Designing a minibinder for a site of exposed rings and lysines

Exposed aromatic rings and lysines ask different things of a binding partner. Rings offer flat faces to cover, while lysines need water or a compensating polar group at their charged tips. This site on phosphoribosylglycinamide formyltransferase from Actinomycetes presented both, and a 94-residue helical minibinder had to accommodate them together.

Target sequence: MPHPVMFSEHDPGLADVRAIALAFPGAVEKISWGRPVFCAPKMFAVYGGSEKGEAKGVHVPYPHALLIKVDDSDRRALVQDRRYFFPAYLGPFGWLGLDLTATVVDWTEVRELLDASYRMVAPKKLLRQLDQRQSGSGPDMIRSETP

Starting binder: MKKKQKKKIKKLLKEAEEKFIEFAKENGIDEKKVKKFFKKLVKKLFKLVKKDKKLLEDFEDEFYIKLDDPIMEDPEFFMMVGNFIDEFYEIIKQ

Structure prediction before any mutation:
């Protein structure tokens, strides 16, 4: 991709986001316009973003942010939290940005955000694989998980 | 438009079209439809520049470029379009 890379490999939280995001079934990373994007196969997370500024045509950069899709009820609560911002272009699609440098990162929260975003976009086959992984195996698990 | 701007625009248009076509391939979308979409997008951008290039500052607010295409409902593609328009504007406003 000829677009300049907009991140560094040691950027805050990037390694942890990758570790979590790429553990989901079928998840892959690609670079989109200079930013890491996580897909399965649809995009469920982006590292780095911006917010539309007050002046027209001006974006406020958030180079160390996680962008994720959030359901409407959760989004209404989270937009009151100063750690979150309304990302350019993706905001109207129900996405939020979380600034990974605003406070100490709660990685349990980040895992839950990534899980929820993934579940909103991933196909049923991958969701069944994720459910099996998270609920564990029992003697009857095979019968209940017949595809 | 200045000679340097024209060169940068030509490069951007080629690279953006390649990225849009790559997205189509990855998602099983007809490449001809994406090429047609891109031509319509570029035509609308130059129409705005001819009228008043400052109108590009309002794109995010008012969606001056209204493309009636189901592909624009894809968040990743919409983000790609937005990034392309931002770069286009940065070159034009010089």
């Amino acid at each position: 991709m000829p677009h300049p890379v907009m991140f560094s490999e040691h950027d805050p939280g990037l390694a942890d986001v990758r570790a979590i995001a790429l553990a989901f079934p079928g998840a892959v990373e690609k670079i989109s316009w200079g930013r890491p994007v996580f897909c399965a196969p649809k995009m469920f997370a982006v590292y780095g973003g911006s917010e539309k500024g007050e002046a027209k045509g001006v974006h406020v950069p958030y180079p160390h942010a996680l962008l994720i899709k959030v359901d409407d009820s959760d989004r209404r609560a989270l937009v009151q939290d100063r750690r979150y911002f309304f990302p350019a272009y993706l905001g109207p699609f129900g996405w939020l940005g979380l600034d990974l440098t605003a406070t100490v990162v709660d990685w349990t929260e980040v895992r839950e955000l990534l899980d929820a975003s993934y579940r909103m976009v991933a196909p049923k086959k991958l969701l069944r694989q994720l459910d099996q992984r998270q609920s564990g195996s029992g003697p009857d698990m095979i019968r209940s998980e017949t595809p | 438009m200045k000679k340097k701007q024209k060169k940068k625009i030509k490069k951007l248009l080629k690279e953006a079209e390649e990225k849009f076509i790559e997205f189509a391939k990855e998602n099983g979308i007809d490449e001809k439809k994406v090429k047609k979409f891109f031509k319509k997008l570029v035509k609308k951008l130059f129409k705005l520049v001819k009228k008043d290039k400052k109108l590009l500052e309002d794109f995010e607010d008012e969606f001056y470029i209204k493309l009636d295409d189901p592909i624009m409902e894809d968040p990743e593609f919409f983000m790609m379009v937005g990034n392309f328009i931002d770069e286009f504007y940065e070159i034009i406003k010089q």

All structures and outcomes here were predicted rather than measured, so real binding may differ. Each variant was built from the best design so far, the incumbent, and compared with it.

Variant 1 changed aspartate 61 to tyrosine and methionine 79 to threonine. In the binder's third helix, Asp61 had formed a salt bridge with target Lys52; in the fourth, Met79 had rested against target Met43 and Leu90. In a word, the prediction was worse, and by a wide margin. No reliable bound arrangement emerged, and the starting design stayed. Losing either the charge pair or the hydrophobic contact could have been responsible.

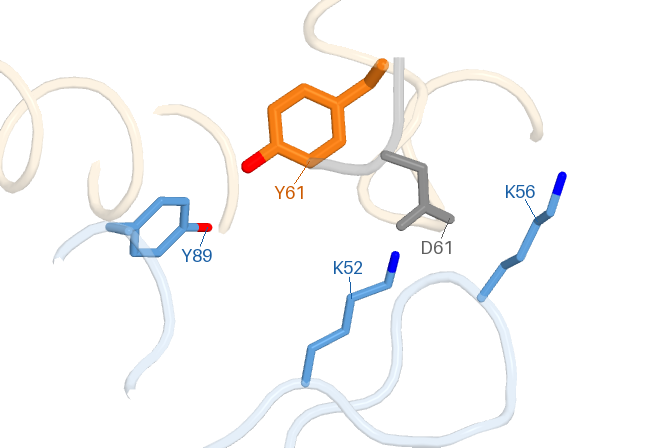
Aspartate 61 to tyrosine, overlaid on the earlier pose near target Lys52, Lys56 and Tyr89, with the old side chain gray, the new one orange and target residues blue. In every panel, a dashed line is a polar contact in that particular model; the text goes by what most predictions agree on, which may be fewer bonds.

Variant 2 changed aspartate 58 to glutamate in helix 3 and aspartate 74 to methionine in a loop. The aspartates had paired with target Lys56 and Lys42, respectively. With these substitutions, the complex was expected to be far less stable, and neither was kept. Neither new residue held a steady contact, the binder shifted, and its Asn27 lost a hydrogen bond to target Lys42. One or both salt bridges probably helped position the binder.

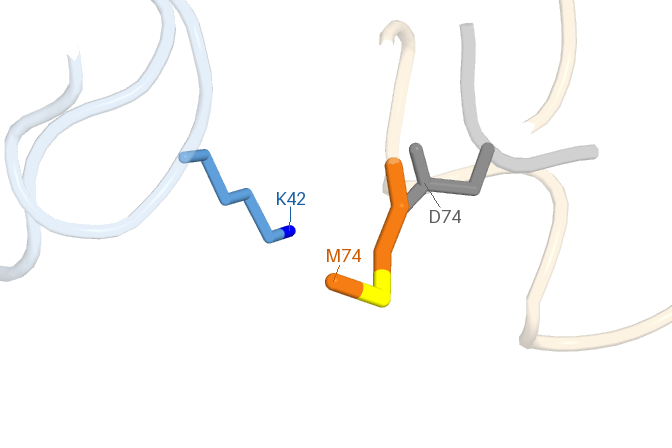
Aspartate 74 to methionine, with target Lys42.

Variant 3 changed asparagine 83 to leucine and aspartate 86 to serine in helix 4. Asn83 had touched target Trp33, and Asp86 had hydrogen-bonded to target Tyr89. The computed guess was that binding stayed about the same, so the incumbent remained. Leu83 reached both rings, while Ser86 only grazed Tyr89. Added hydrophobic contact may have offset the lost bond.

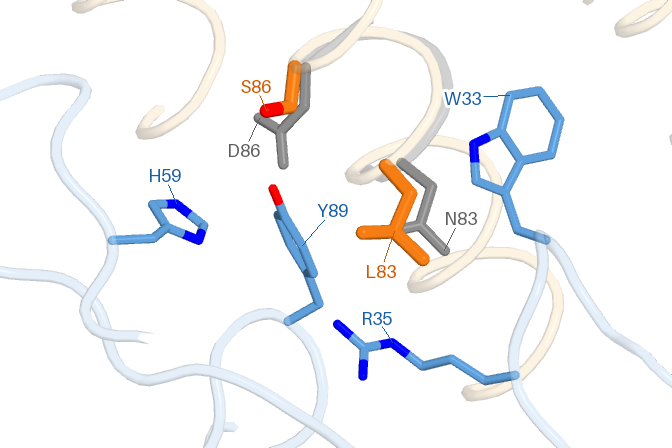
Asparagine 83 to leucine and aspartate 86 to serine, with target Trp33, His59 and Tyr89.

Variant 4 changed glutamate 15 to isoleucine and lysine 19 to glutamate in helix 1. Glu15 had only brushed target Pro2, and Lys19 had lain against target Trp33. This variant was predicted to bind more tightly and became the incumbent. Both new side chains packed against target His3 and Trp33, and Glu19 hydrogen-bonded to the backbone of each. Binder Glu18 also engaged target Met1. A better grip on the target's N-terminus probably helped, though the credit could not be divided between the substitutions.

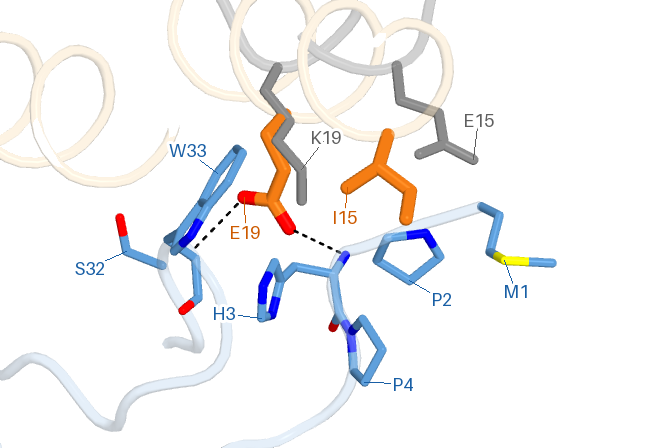
Glutamate 15 to isoleucine and lysine 19 to glutamate, with target Met1 through Pro4, Ser32 and Trp33.

Variant 5 changed isoleucine 15 to valine, trimming the side chain that met target His3 and Trp33. The predicted effect was best summed up as neutral, and isoleucine stayed. Val15 touched target Met1 and His3 but no longer Trp33, suggesting that a smaller branched hydrophobe could serve here.

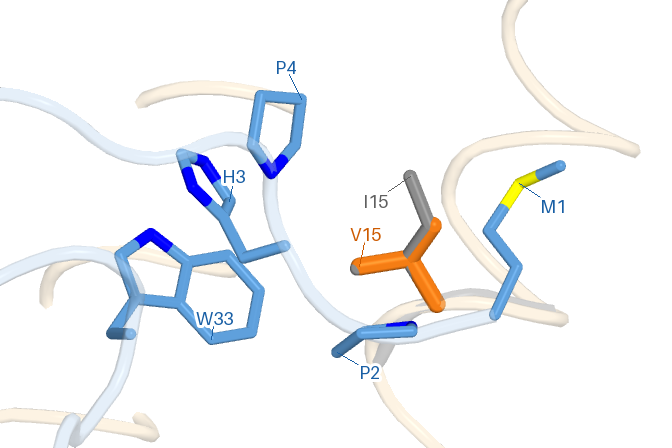
Isoleucine 15 to valine, with target Met1, His3 and Trp33.

Variant 6 changed glutamate 18 to serine in helix 1, where Glu18 had touched target Met1 and hydrogen-bonded to its backbone. The modelled complex was about as stable as before, and the incumbent stood. Serine made the same contacts, so neither length nor charge appeared essential.

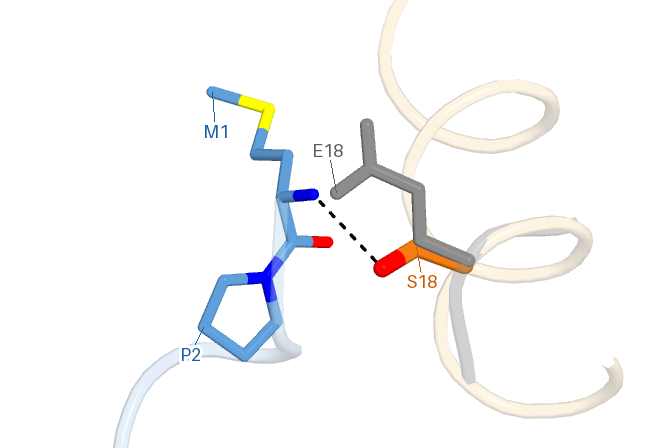
Glutamate 18 to serine, with target Met1 and Pro2.

Variant 7 changed glutamate 87 to tyrosine in helix 4. Glu87 had packed against and hydrogen-bonded to target His3 and Trp33. The forecast was much weaker binding, and the substitution was dropped. Tyr87 still touched both residues but lost the bond to Trp33, and binder Glu19 lost its own bond to that residue's backbone. The bulky ring probably disturbed a polar network shared by helices 1 and 4.

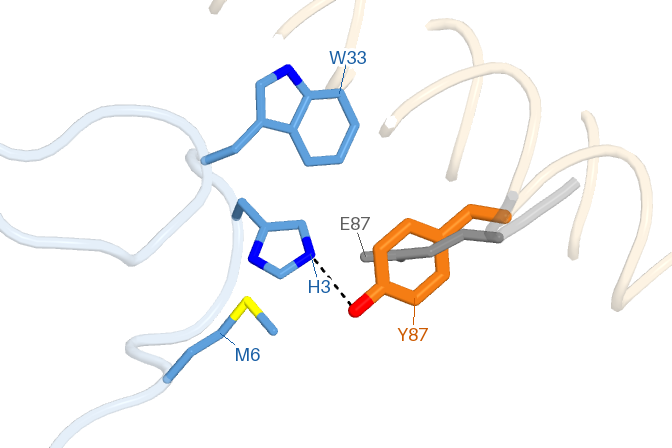
Glutamate 87 to tyrosine, with target His3, Met6 and Trp33.

Variant 8 changed aspartate 86 to phenylalanine, replacing a hydrogen-bonding partner of target Tyr89. It was predicted to bind more tightly than the incumbent and took its place. Phe86 settled against target His59, while binder Phe63 gained contact with target Tyr89 and binder Met80 with target Trp33. The added packing apparently outweighed a hydrogen bond that variant 3 had already suggested was dispensable.

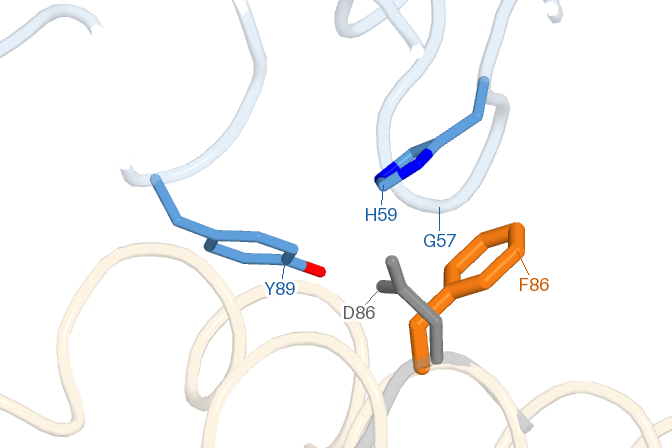
Aspartate 86 to phenylalanine, with target Gly57, His59 and Tyr89.

Variant 9 changed proline 75 to methionine and phenylalanine 78 to isoleucine in helix 4. Both had contacted target Phe93, and Phe78 had also met target Tyr89. The computed verdict, in a word, was neutral, and neither was carried forward. Met75 reached target Leu90, Phe93 and Trp95, whereas Ile78 kept only Phe93. Gains and losses may have cancelled.

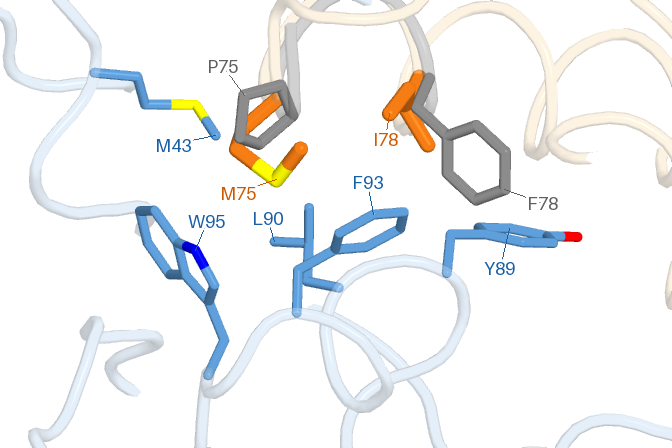
Proline 75 to methionine and phenylalanine 78 to isoleucine, with target Tyr89, Leu90, Phe93 and Trp95.

Variant 10 changed glutamate 26 to serine, replacing a helix 1 acid paired with target Lys30. The complex was expected to be about equally stable, so glutamate stayed. Ser26 scarcely reached the lysine. The salt bridge was perhaps redundant, since binder Glu76 also paired with that lysine.

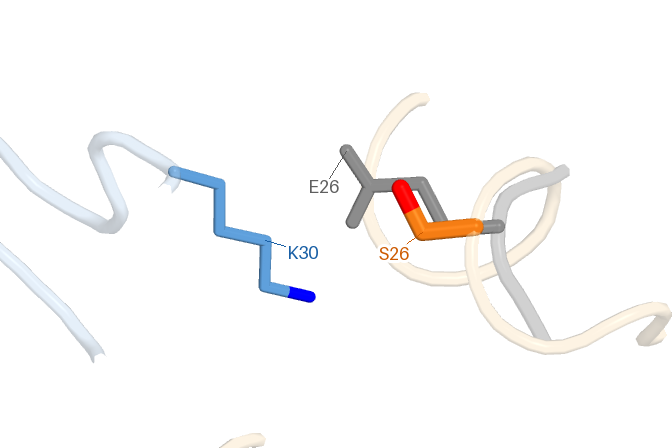
Glutamate 26 to serine, with target Lys30.

Variant 11 changed asparagine 83 to proline and glutamate 87 to lysine. Both had touched target Trp33, with Glu87 hydrogen-bonding to it and to target His3. The prediction was that binding weakened sharply, and the pair was discarded. The binder could not be placed with confidence. Proline may have distorted helix 4, the charge reversal may have broken the polar network, or both.

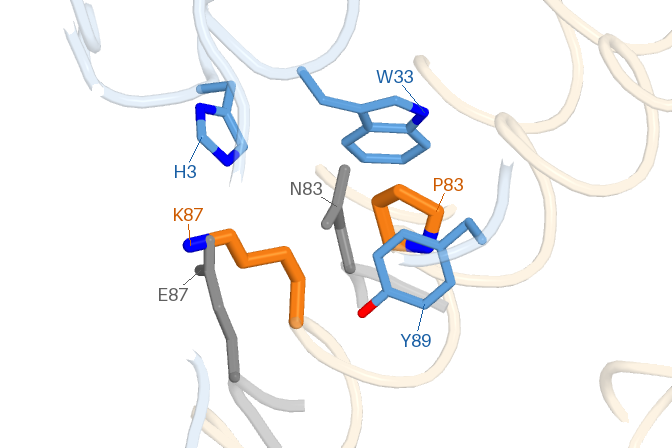
Asparagine 83 to proline and glutamate 87 to lysine, with target His3, Trp33 and Tyr89.

Variant 12 changed methionine 72 to leucine, at a loop position that had only skimmed target Phe93. It was modelled to bind about as tightly as the incumbent, which remained. Leucine made equally faint contact, probably too peripheral to matter.

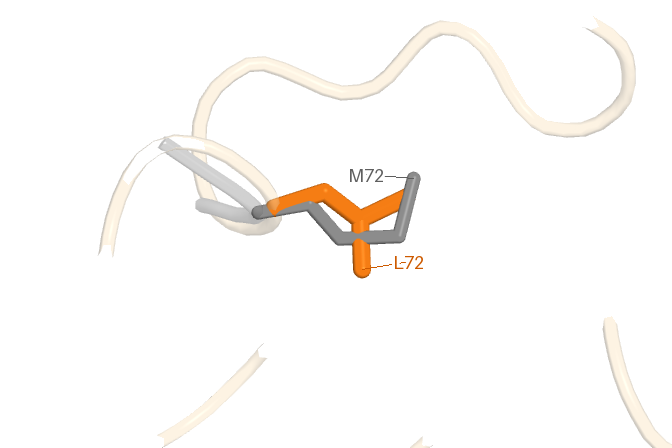
Methionine 72 to leucine, with no target residue close enough to draw.

Variant 13 changed aspartate 58 to glutamate alone, lengthening the acid paired with target Lys56. Neutral was the word for this prediction, and aspartate stayed. Glu58 hardly met the lysine, so that salt bridge seemed expendable. This pointed to the substitution of Asp74 as the likelier problem in variant 2, although the incumbent had since changed.

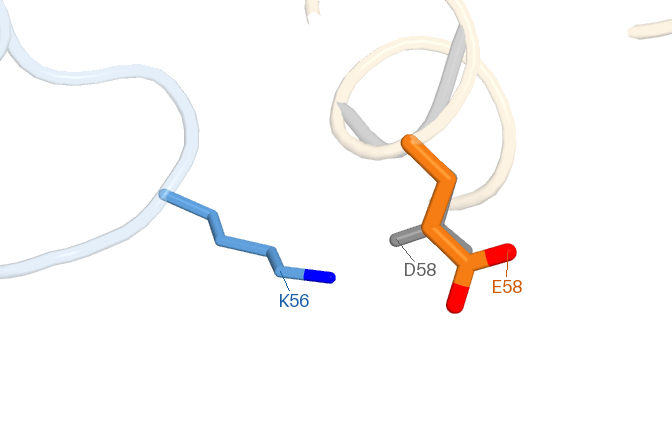
Aspartate 58 to glutamate, with target Lys56.

Variant 14 changed aspartate 61 to leucine and glutamate 87 to tryptophan. Asp61 had paired with target Lys52, and Glu87 had hydrogen-bonded to target His3 and Trp33. With both substitutions, the computed complex was far less stable, and the incumbent held. Leu61 lay against Lys52 and Trp87 against target Pro4, Met6 and Trp33, but the salt bridge and hydrogen bonds were gone. Packing apparently could not replace them, though each substitution's share remained unknown.

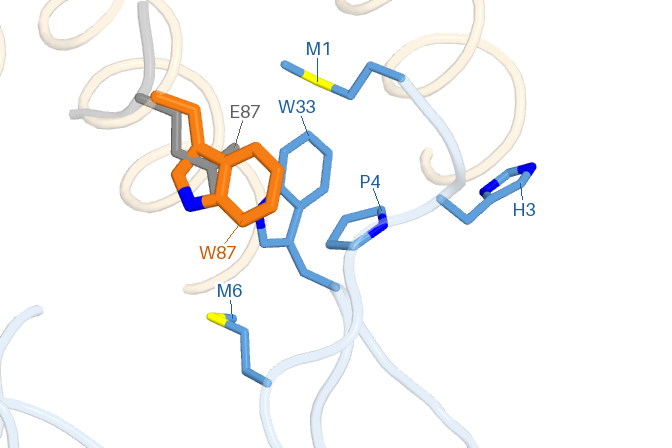
Glutamate 87 to tryptophan, with target His3, Pro4, Met6 and Trp33.

Variant 15 changed glutamate 18 to aspartate, shortening the acid bonded to the backbone of target Met1. Binding was expected to be essentially unchanged, and glutamate stayed. Like serine, aspartate preserved both the hydrogen bond and the packing, suggesting that several polar side chains would do.

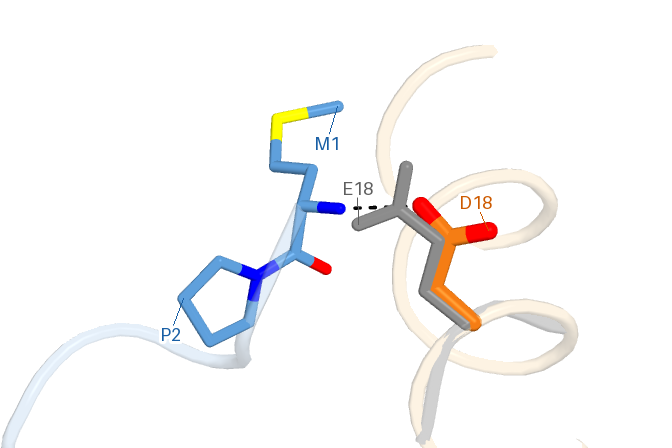
Glutamate 18 to aspartate, with target Met1 and Pro2.

Variant 16 changed isoleucine 15 to methionine and glutamate 60 to proline. Ile15 had nestled among target Met1, Pro2, His3 and Trp33, while Glu60, in helix 3, had hydrogen-bonded to target His59 and Tyr89. The variant was predicted to bind less tightly than the incumbent and was set aside. Met15 kept most of the packing, and Pro60 still touched Tyr89 but made neither bond. That loss, or strain in the helix, was a plausible cause, but the methionine could not be cleared.

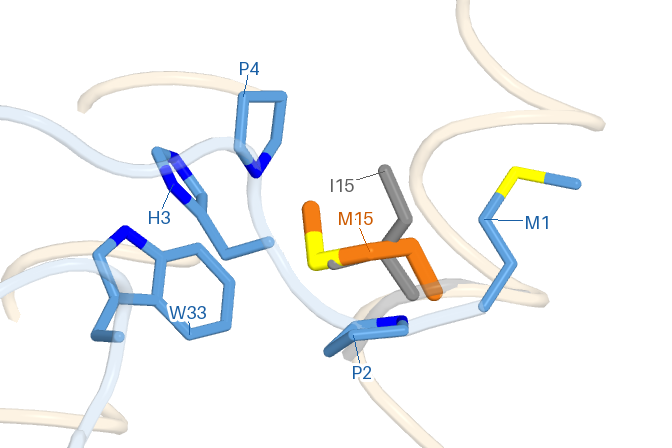
Isoleucine 15 to methionine, with target Met1, Pro2, His3 and Trp33.

The best design overall was variant 8, which carried glutamate 15 to isoleucine, lysine 19 to glutamate and aspartate 86 to phenylalanine. It was predicted to bind far better than the start, with a confidently modelled interface.

Final binder: MKKKQKKKIKKLLKIAEEEFIEFAKENGIDEKKVKKFFKKLVKKLFKLVKKDKKLLEDFEDEFYIKLDDPIMEDPEFFMMVGNFIFEFYEIIKQ

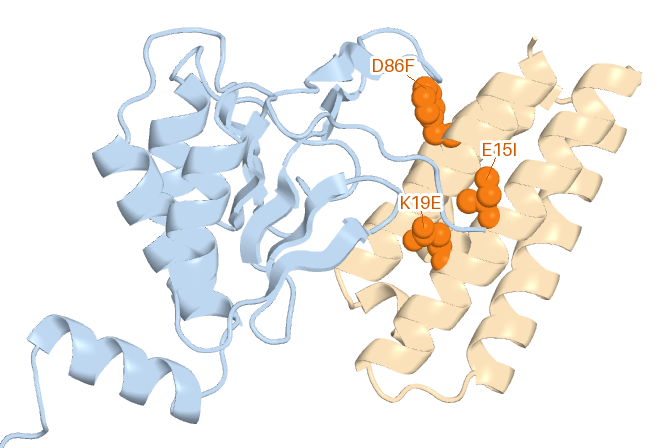
The final complex, with the target pale blue, the binder pale orange and the side chains that differ from the start as orange spheres.

The predictions favored a binder that surrounded target Trp33 and held the neighboring N-terminus. That meant a branched hydrophobe at binder position 15, together with glutamates at 19 and 87 to supply hydrogen bonds. Around target His59 and Tyr89, they favored phenylalanine at binder position 86 and probably glutamate at 60. Binder Asp74, Asp61 and Met79 also looked worth keeping, the acids for target Lys42 and Lys52 and the methionine for target Met43 and Leu90, although none was changed alone.

The models tolerated smaller polar residues at binder positions 18 and 26, a longer acid at 58, and other hydrophobes at 72 and, as a pair, at 75 and 78. They argued most clearly against replacing Glu87, since every variant with a large ring or a positive charge there fared much worse. They also cautioned against proline at helical positions 60 and 83, though each was tried only alongside another substitution.